The target was a CcdB family protein from Sphingomonas sp.

Target sequence: MAQFDAVKLRSGEFVVVLQSDLVDYLPTRLVAPLVPIDEAPSKVDRLNPIVTIDGRQYLIAVHLAATVPARQIGPTEMMLRDYDFMIKAALDILISGF

Starting nanobody, numbered sequentially: QVQLVESGGGLVQAGGSLRLSCAASGFTEPIDQIRWYRQAPGKEREWVAAIIIVTGSTYYADSVKGRFTISRDNAKNTVYLQMNSLKPEDTAVYYCNVVLPARGESSDNYWGQGTQVTVSA

All structures and binding outcomes here were computed, not measured.

The first mutant swapped S to Y at position 107, in CDR3, and predicted affinity decreased. The serine had only grazed target D82 and Y83. The tyrosine mutant could not be placed reliably, so contacts offered no explanation. The starting design remained the current lead.

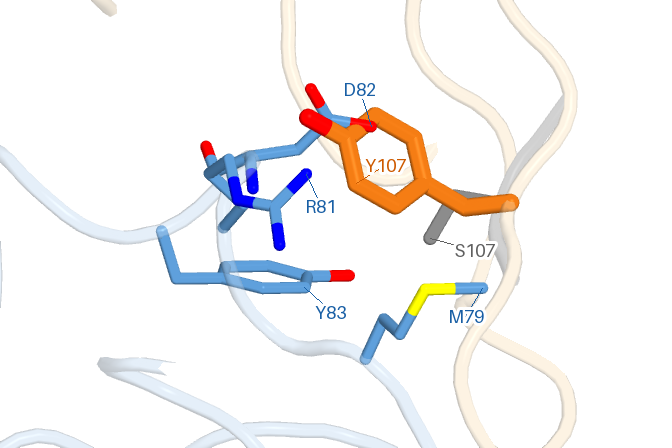
S to Y at position 107, overlaid on the earlier pose, with the old side chain gray, the new orange, and target M79, R81, D82 and Y83 blue. Only one of the repeated predictions is pictured each time, with dashes for its possible hydrogen bonds; some don't hold up in repeat predictions, and the text doesn't count them.

Two CDR3 swaps came together, A to G at position 102 and E to R at position 105, and the modelled interaction got stronger. G102 gave up alanine's backbone hydrogen bond with target D54 and its contact with target M78. R105 kept the backbone bond to target M79, and binder S107 settled against target D82. Replacing a negative charge with a positive one may have suited this acidic region, but neither swap was tested alone. Both were carried forward.

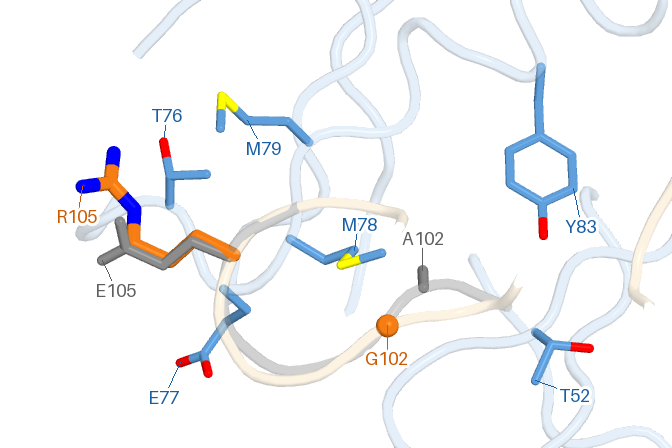
A to G at position 102 and E to R at position 105, near target T52 and T76 to M79.

With R to Q at position 35, in CDR1, predicted affinity was far lower. The arginine had formed a salt bridge with target D82 and hydrogen-bonded to its backbone. No dependable pose emerged for the mutant, but a shorter, neutral glutamine could not supply that charge pairing, a likely cause of the drop.

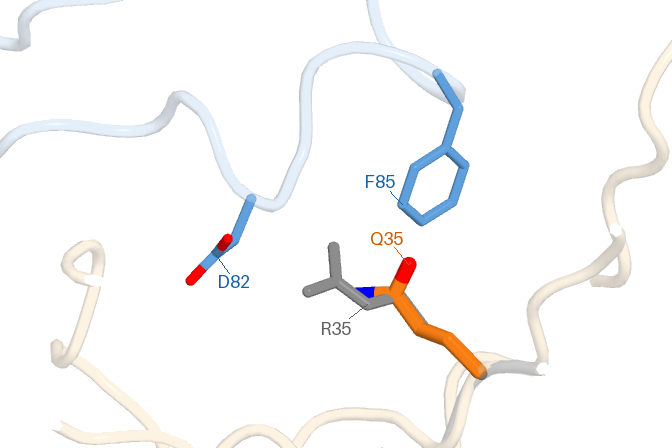
R to Q at position 35, overlaid on the earlier pose beside target D82 and F85.

Swapping R to P at position 105 left predicted affinity about the same. Proline preserved the backbone hydrogen bond with target M79, suggesting that the main chain mattered more here than the side chain. The current lead kept R105.

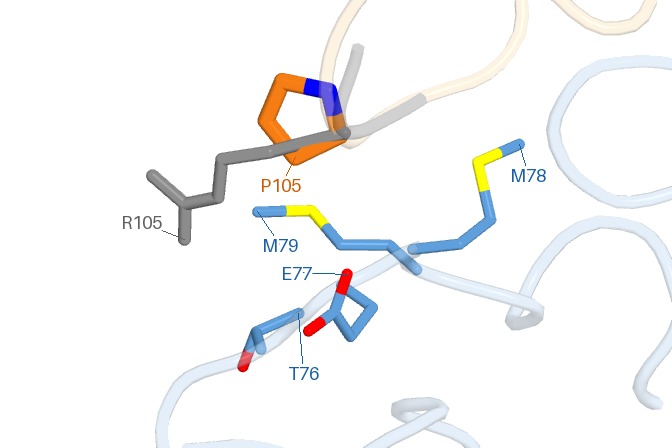
R to P at position 105, beside target T76 to M79.

After Q to K at position 33, in CDR1, the modelled interaction got much weaker. The glutamine had hydrogen-bonded to the backbone of target D82 and rested against target F85. The mutant's placement was uncertain. Lysine may have fitted that bond poorly, or put unwelcome charge near binder R35.

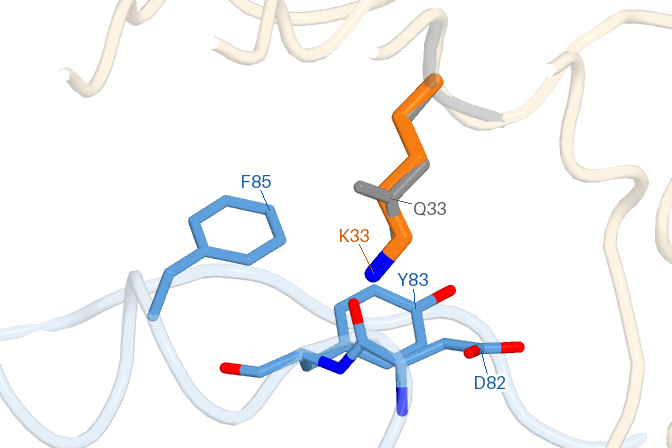
Q to K at position 33, overlaid on the earlier pose beside target D82, Y83 and F85.

The mutant with S to F at position 57, in CDR2, was expected to be a much stronger binder. Serine had made no lasting contact, whereas the ring lay against D45 and R46 in a target loop, probably burying surface that serine could not reach. Binder R35 gained packing against target D82, while binder Y59 and S107 lost theirs against target R46 and D82, respectively. This became the current lead.

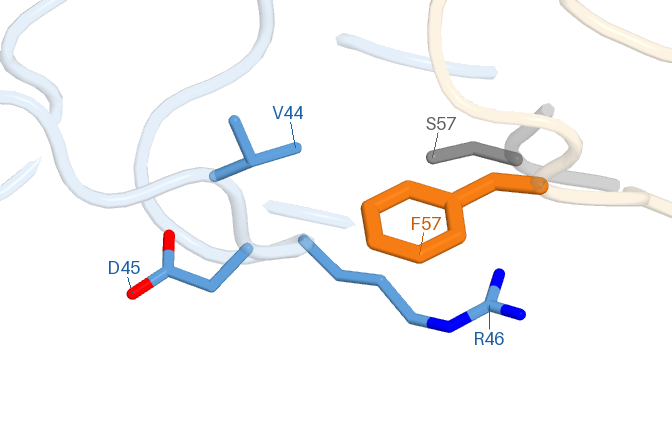
S to F at position 57, beside target V44, D45 and R46.

G to D at position 102 lowered predicted affinity. Glycine had just brushed target D54. Aspartate bonded to that residue's backbone and leaned on target M78, but it also brought two negative charges close together. Repulsion from D54 plausibly outweighed the added contacts.

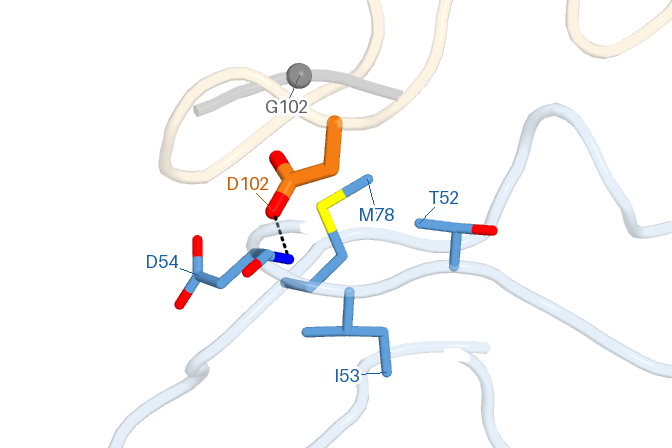
G to D at position 102, beside target D54 and M78.

The next mutant paired Y to H at position 59, in CDR2, with G to L at position 102, and predicted affinity decreased sharply. Y59 had covered F85, M86 and A89 on a target helix, while G102 had hardly met target D54. Losing hydrophobic cover on the helix was one possible cause, but without a reliable pose or separate swaps, the blame could not be assigned.

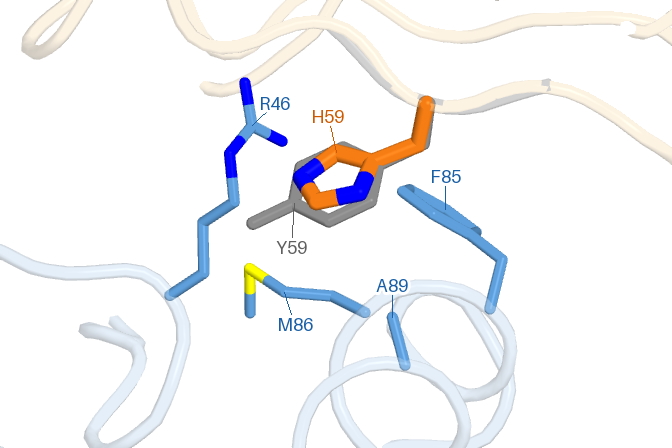
Y to H at position 59, overlaid on the earlier pose beside target R46, F85, M86 and A89.

For G to L at position 104, in CDR3, the modelled interaction was much weaker. Glycine had skimmed target D54, E77 and M78, and leucine skimmed only M78. Such faint contacts did not explain so large a loss. The loop may have needed glycine's flexibility or small size.

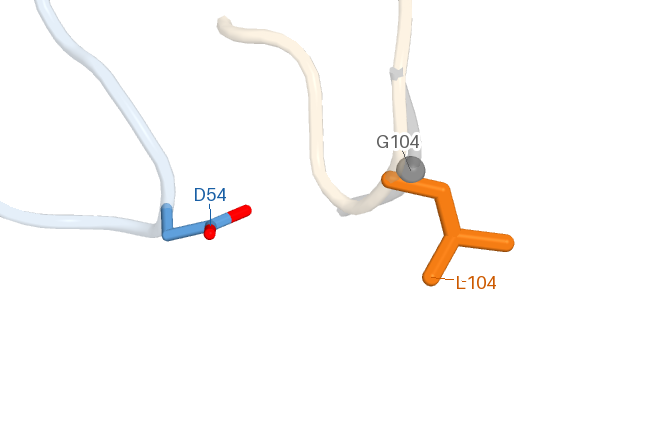
G to L at position 104, beside target D54.

S to Y at position 107 was tried again, now on the current lead, and predicted affinity increased greatly. The serine had been hydrogen-bonding to target D82. Tyrosine instead reached the backbone of target T52 with a hydrogen bond and nestled among target M78, L80, D82 and Y83. Binder Q33 and I52 also gained contact with target Y83, and binder R105 bonded to the backbone of target T76, though binder P101 lost its packing against target T52.

The swap was kept. Since it had lowered predicted affinity in the starting design, its benefit apparently depended on one or more of the swaps adopted in between.

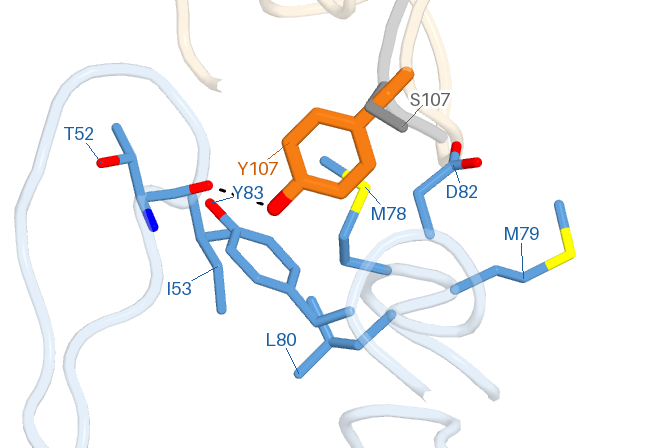
S to Y at position 107, among target T52, M78, L80, D82 and Y83.

Changing Y to I at position 107 gave a far lower predicted affinity. Isoleucine still met target L80 and Y83, but lost the bond to target T52 and the packing against target M78 and D82. Other contacts shifted, including a new backbone bond between binder G102 and target D54, without making up the loss. Hydrophobicity alone seemed insufficient here.

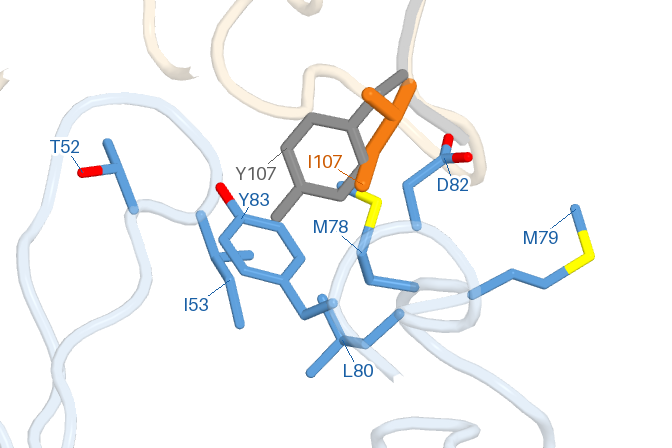
Y to I at position 107, among target T52, M78, L80, D82 and Y83.

A mutant carrying Y to R at position 59 was expected to be a much weaker binder. The tyrosine ring had lain across target F85, M86 and A89. The mutant yielded no trustworthy pose, but a flexible, charged side chain was probably a poor match for that nonpolar patch.

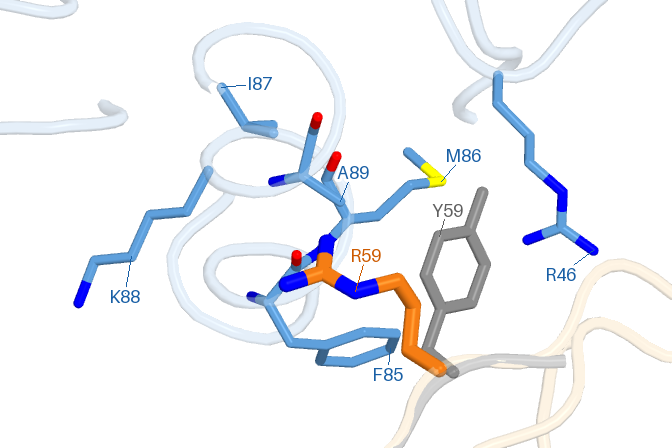
Y to R at position 59, overlaid on the earlier pose beside target R46, F85, M86 and A89.

With R to K at position 105, predicted affinity held roughly steady. Lysine reproduced arginine's hydrogen bonds to the backbone of target T76 and M79 and its contact with target E77. Either long, positive side chain appeared to serve, and R105 stayed.

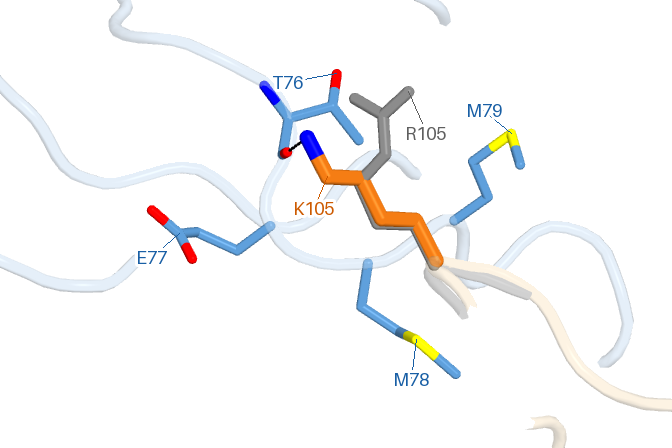
R to K at position 105, beside target T76 to M79.

F to M at position 57 made little difference to the modelled interaction. Methionine kept the contact with target R46 and traded target D45 for V44, which binder T55 now also touched. An aromatic ring thus seemed optional, though the current lead retained F57.

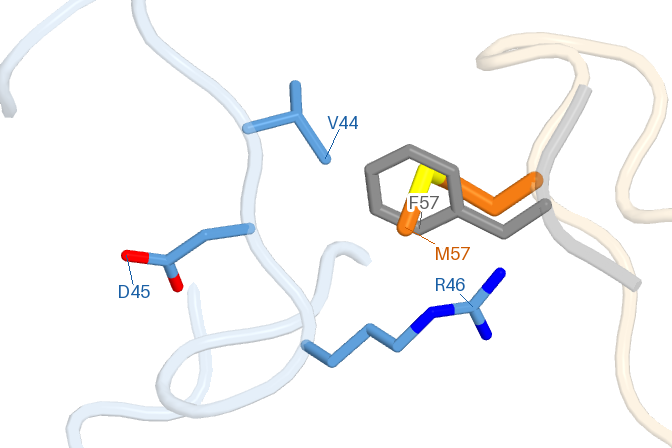
F to M at position 57, beside target V44, D45 and R46.

After F to W at position 57, predicted affinity was essentially unchanged. The larger ring added target V44 to the existing contacts with D45 and R46. Phenylalanine perhaps already covered the useful surface of this loop, and it stayed.

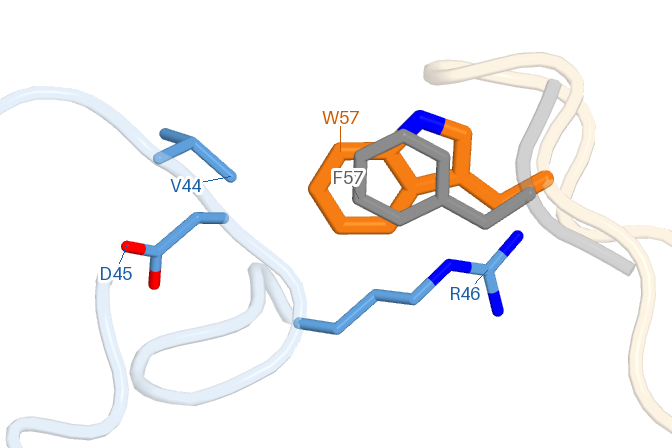
F to W at position 57, beside target V44, D45 and R46.

Swapping T to H at position 58, in CDR2, left the modelled interaction about as strong. Both residues hydrogen-bonded to target R46 through their own backbone, which probably explained the tolerance. A new contact between binder V54 and target I50 brought no evident gain, and T58 was retained.

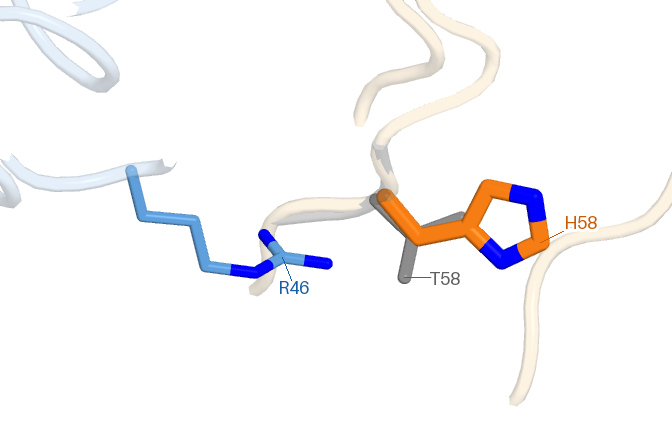
T to H at position 58, beside target R46.

With Y to W at position 107, predicted affinity decreased steeply. Tryptophan touched target T52, L80 and Y83, but lacked tyrosine's hydrogen bond to T52 and its packing against target M78 and D82. Binder I52 and R105 also lost their packing against target Y83 and E77, respectively, while binder D32 picked up Y83. The site appeared to favor tyrosine's shape and hydroxyl over sheer aromatic bulk.

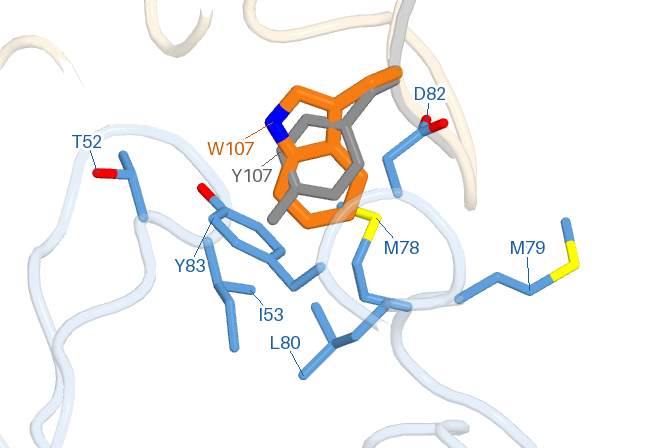
Y to W at position 107, among target T52, M78, L80, D82 and Y83.

The best design overall combined S to F at position 57, A to G at position 102, E to R at position 105 and S to Y at position 107. Its predicted affinity was far higher than that of the starting nanobody, and its interface was modelled with confidence.

Final sequence: QVQLVESGGGLVQAGGSLRLSCAASGFTEPIDQIRWYRQAPGKEREWVAAIIIVTGFTYYADSVKGRFTISRDNAKNTVYLQMNSLKPEDTAVYYCNVVLPGRGRSYDNYWGQGTQVTVSA

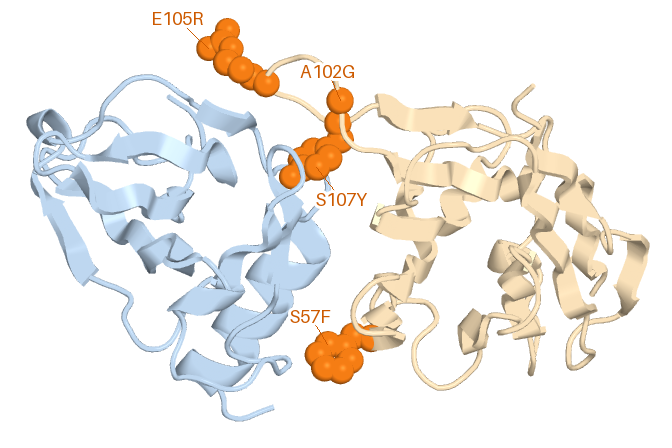
The final complex, with the target pale blue, the binder pale orange and the side chains that differ from the start as orange spheres.

The predictions favored a binder centered on target D82 and the neighboring helix. Binder R35 supplied a positive partner for D82, with binder Q33 and N109 adding hydrogen bonds. Binder W47, A50, I52 and the aromatic Y59 gave target F85 a hydrophobic cover. Beyond that core, the predictions favored a large, mostly nonpolar side chain (F, M or W) at binder position 57, against the target's R46 loop. They also favored tyrosine at binder position 107, reaching the backbone of target T52, but only with the earlier swaps in place.

Binder positions 58 and 105, which bonded through their backbones, tolerated the single swaps tried. The changes to avoid in the binder, by these predictions, were neutralizing R35, putting positive charge at position 33 or 59, placing an acid at position 102 beside target D54, adding bulk at G104, and replacing Y107 with isoleucine or tryptophan.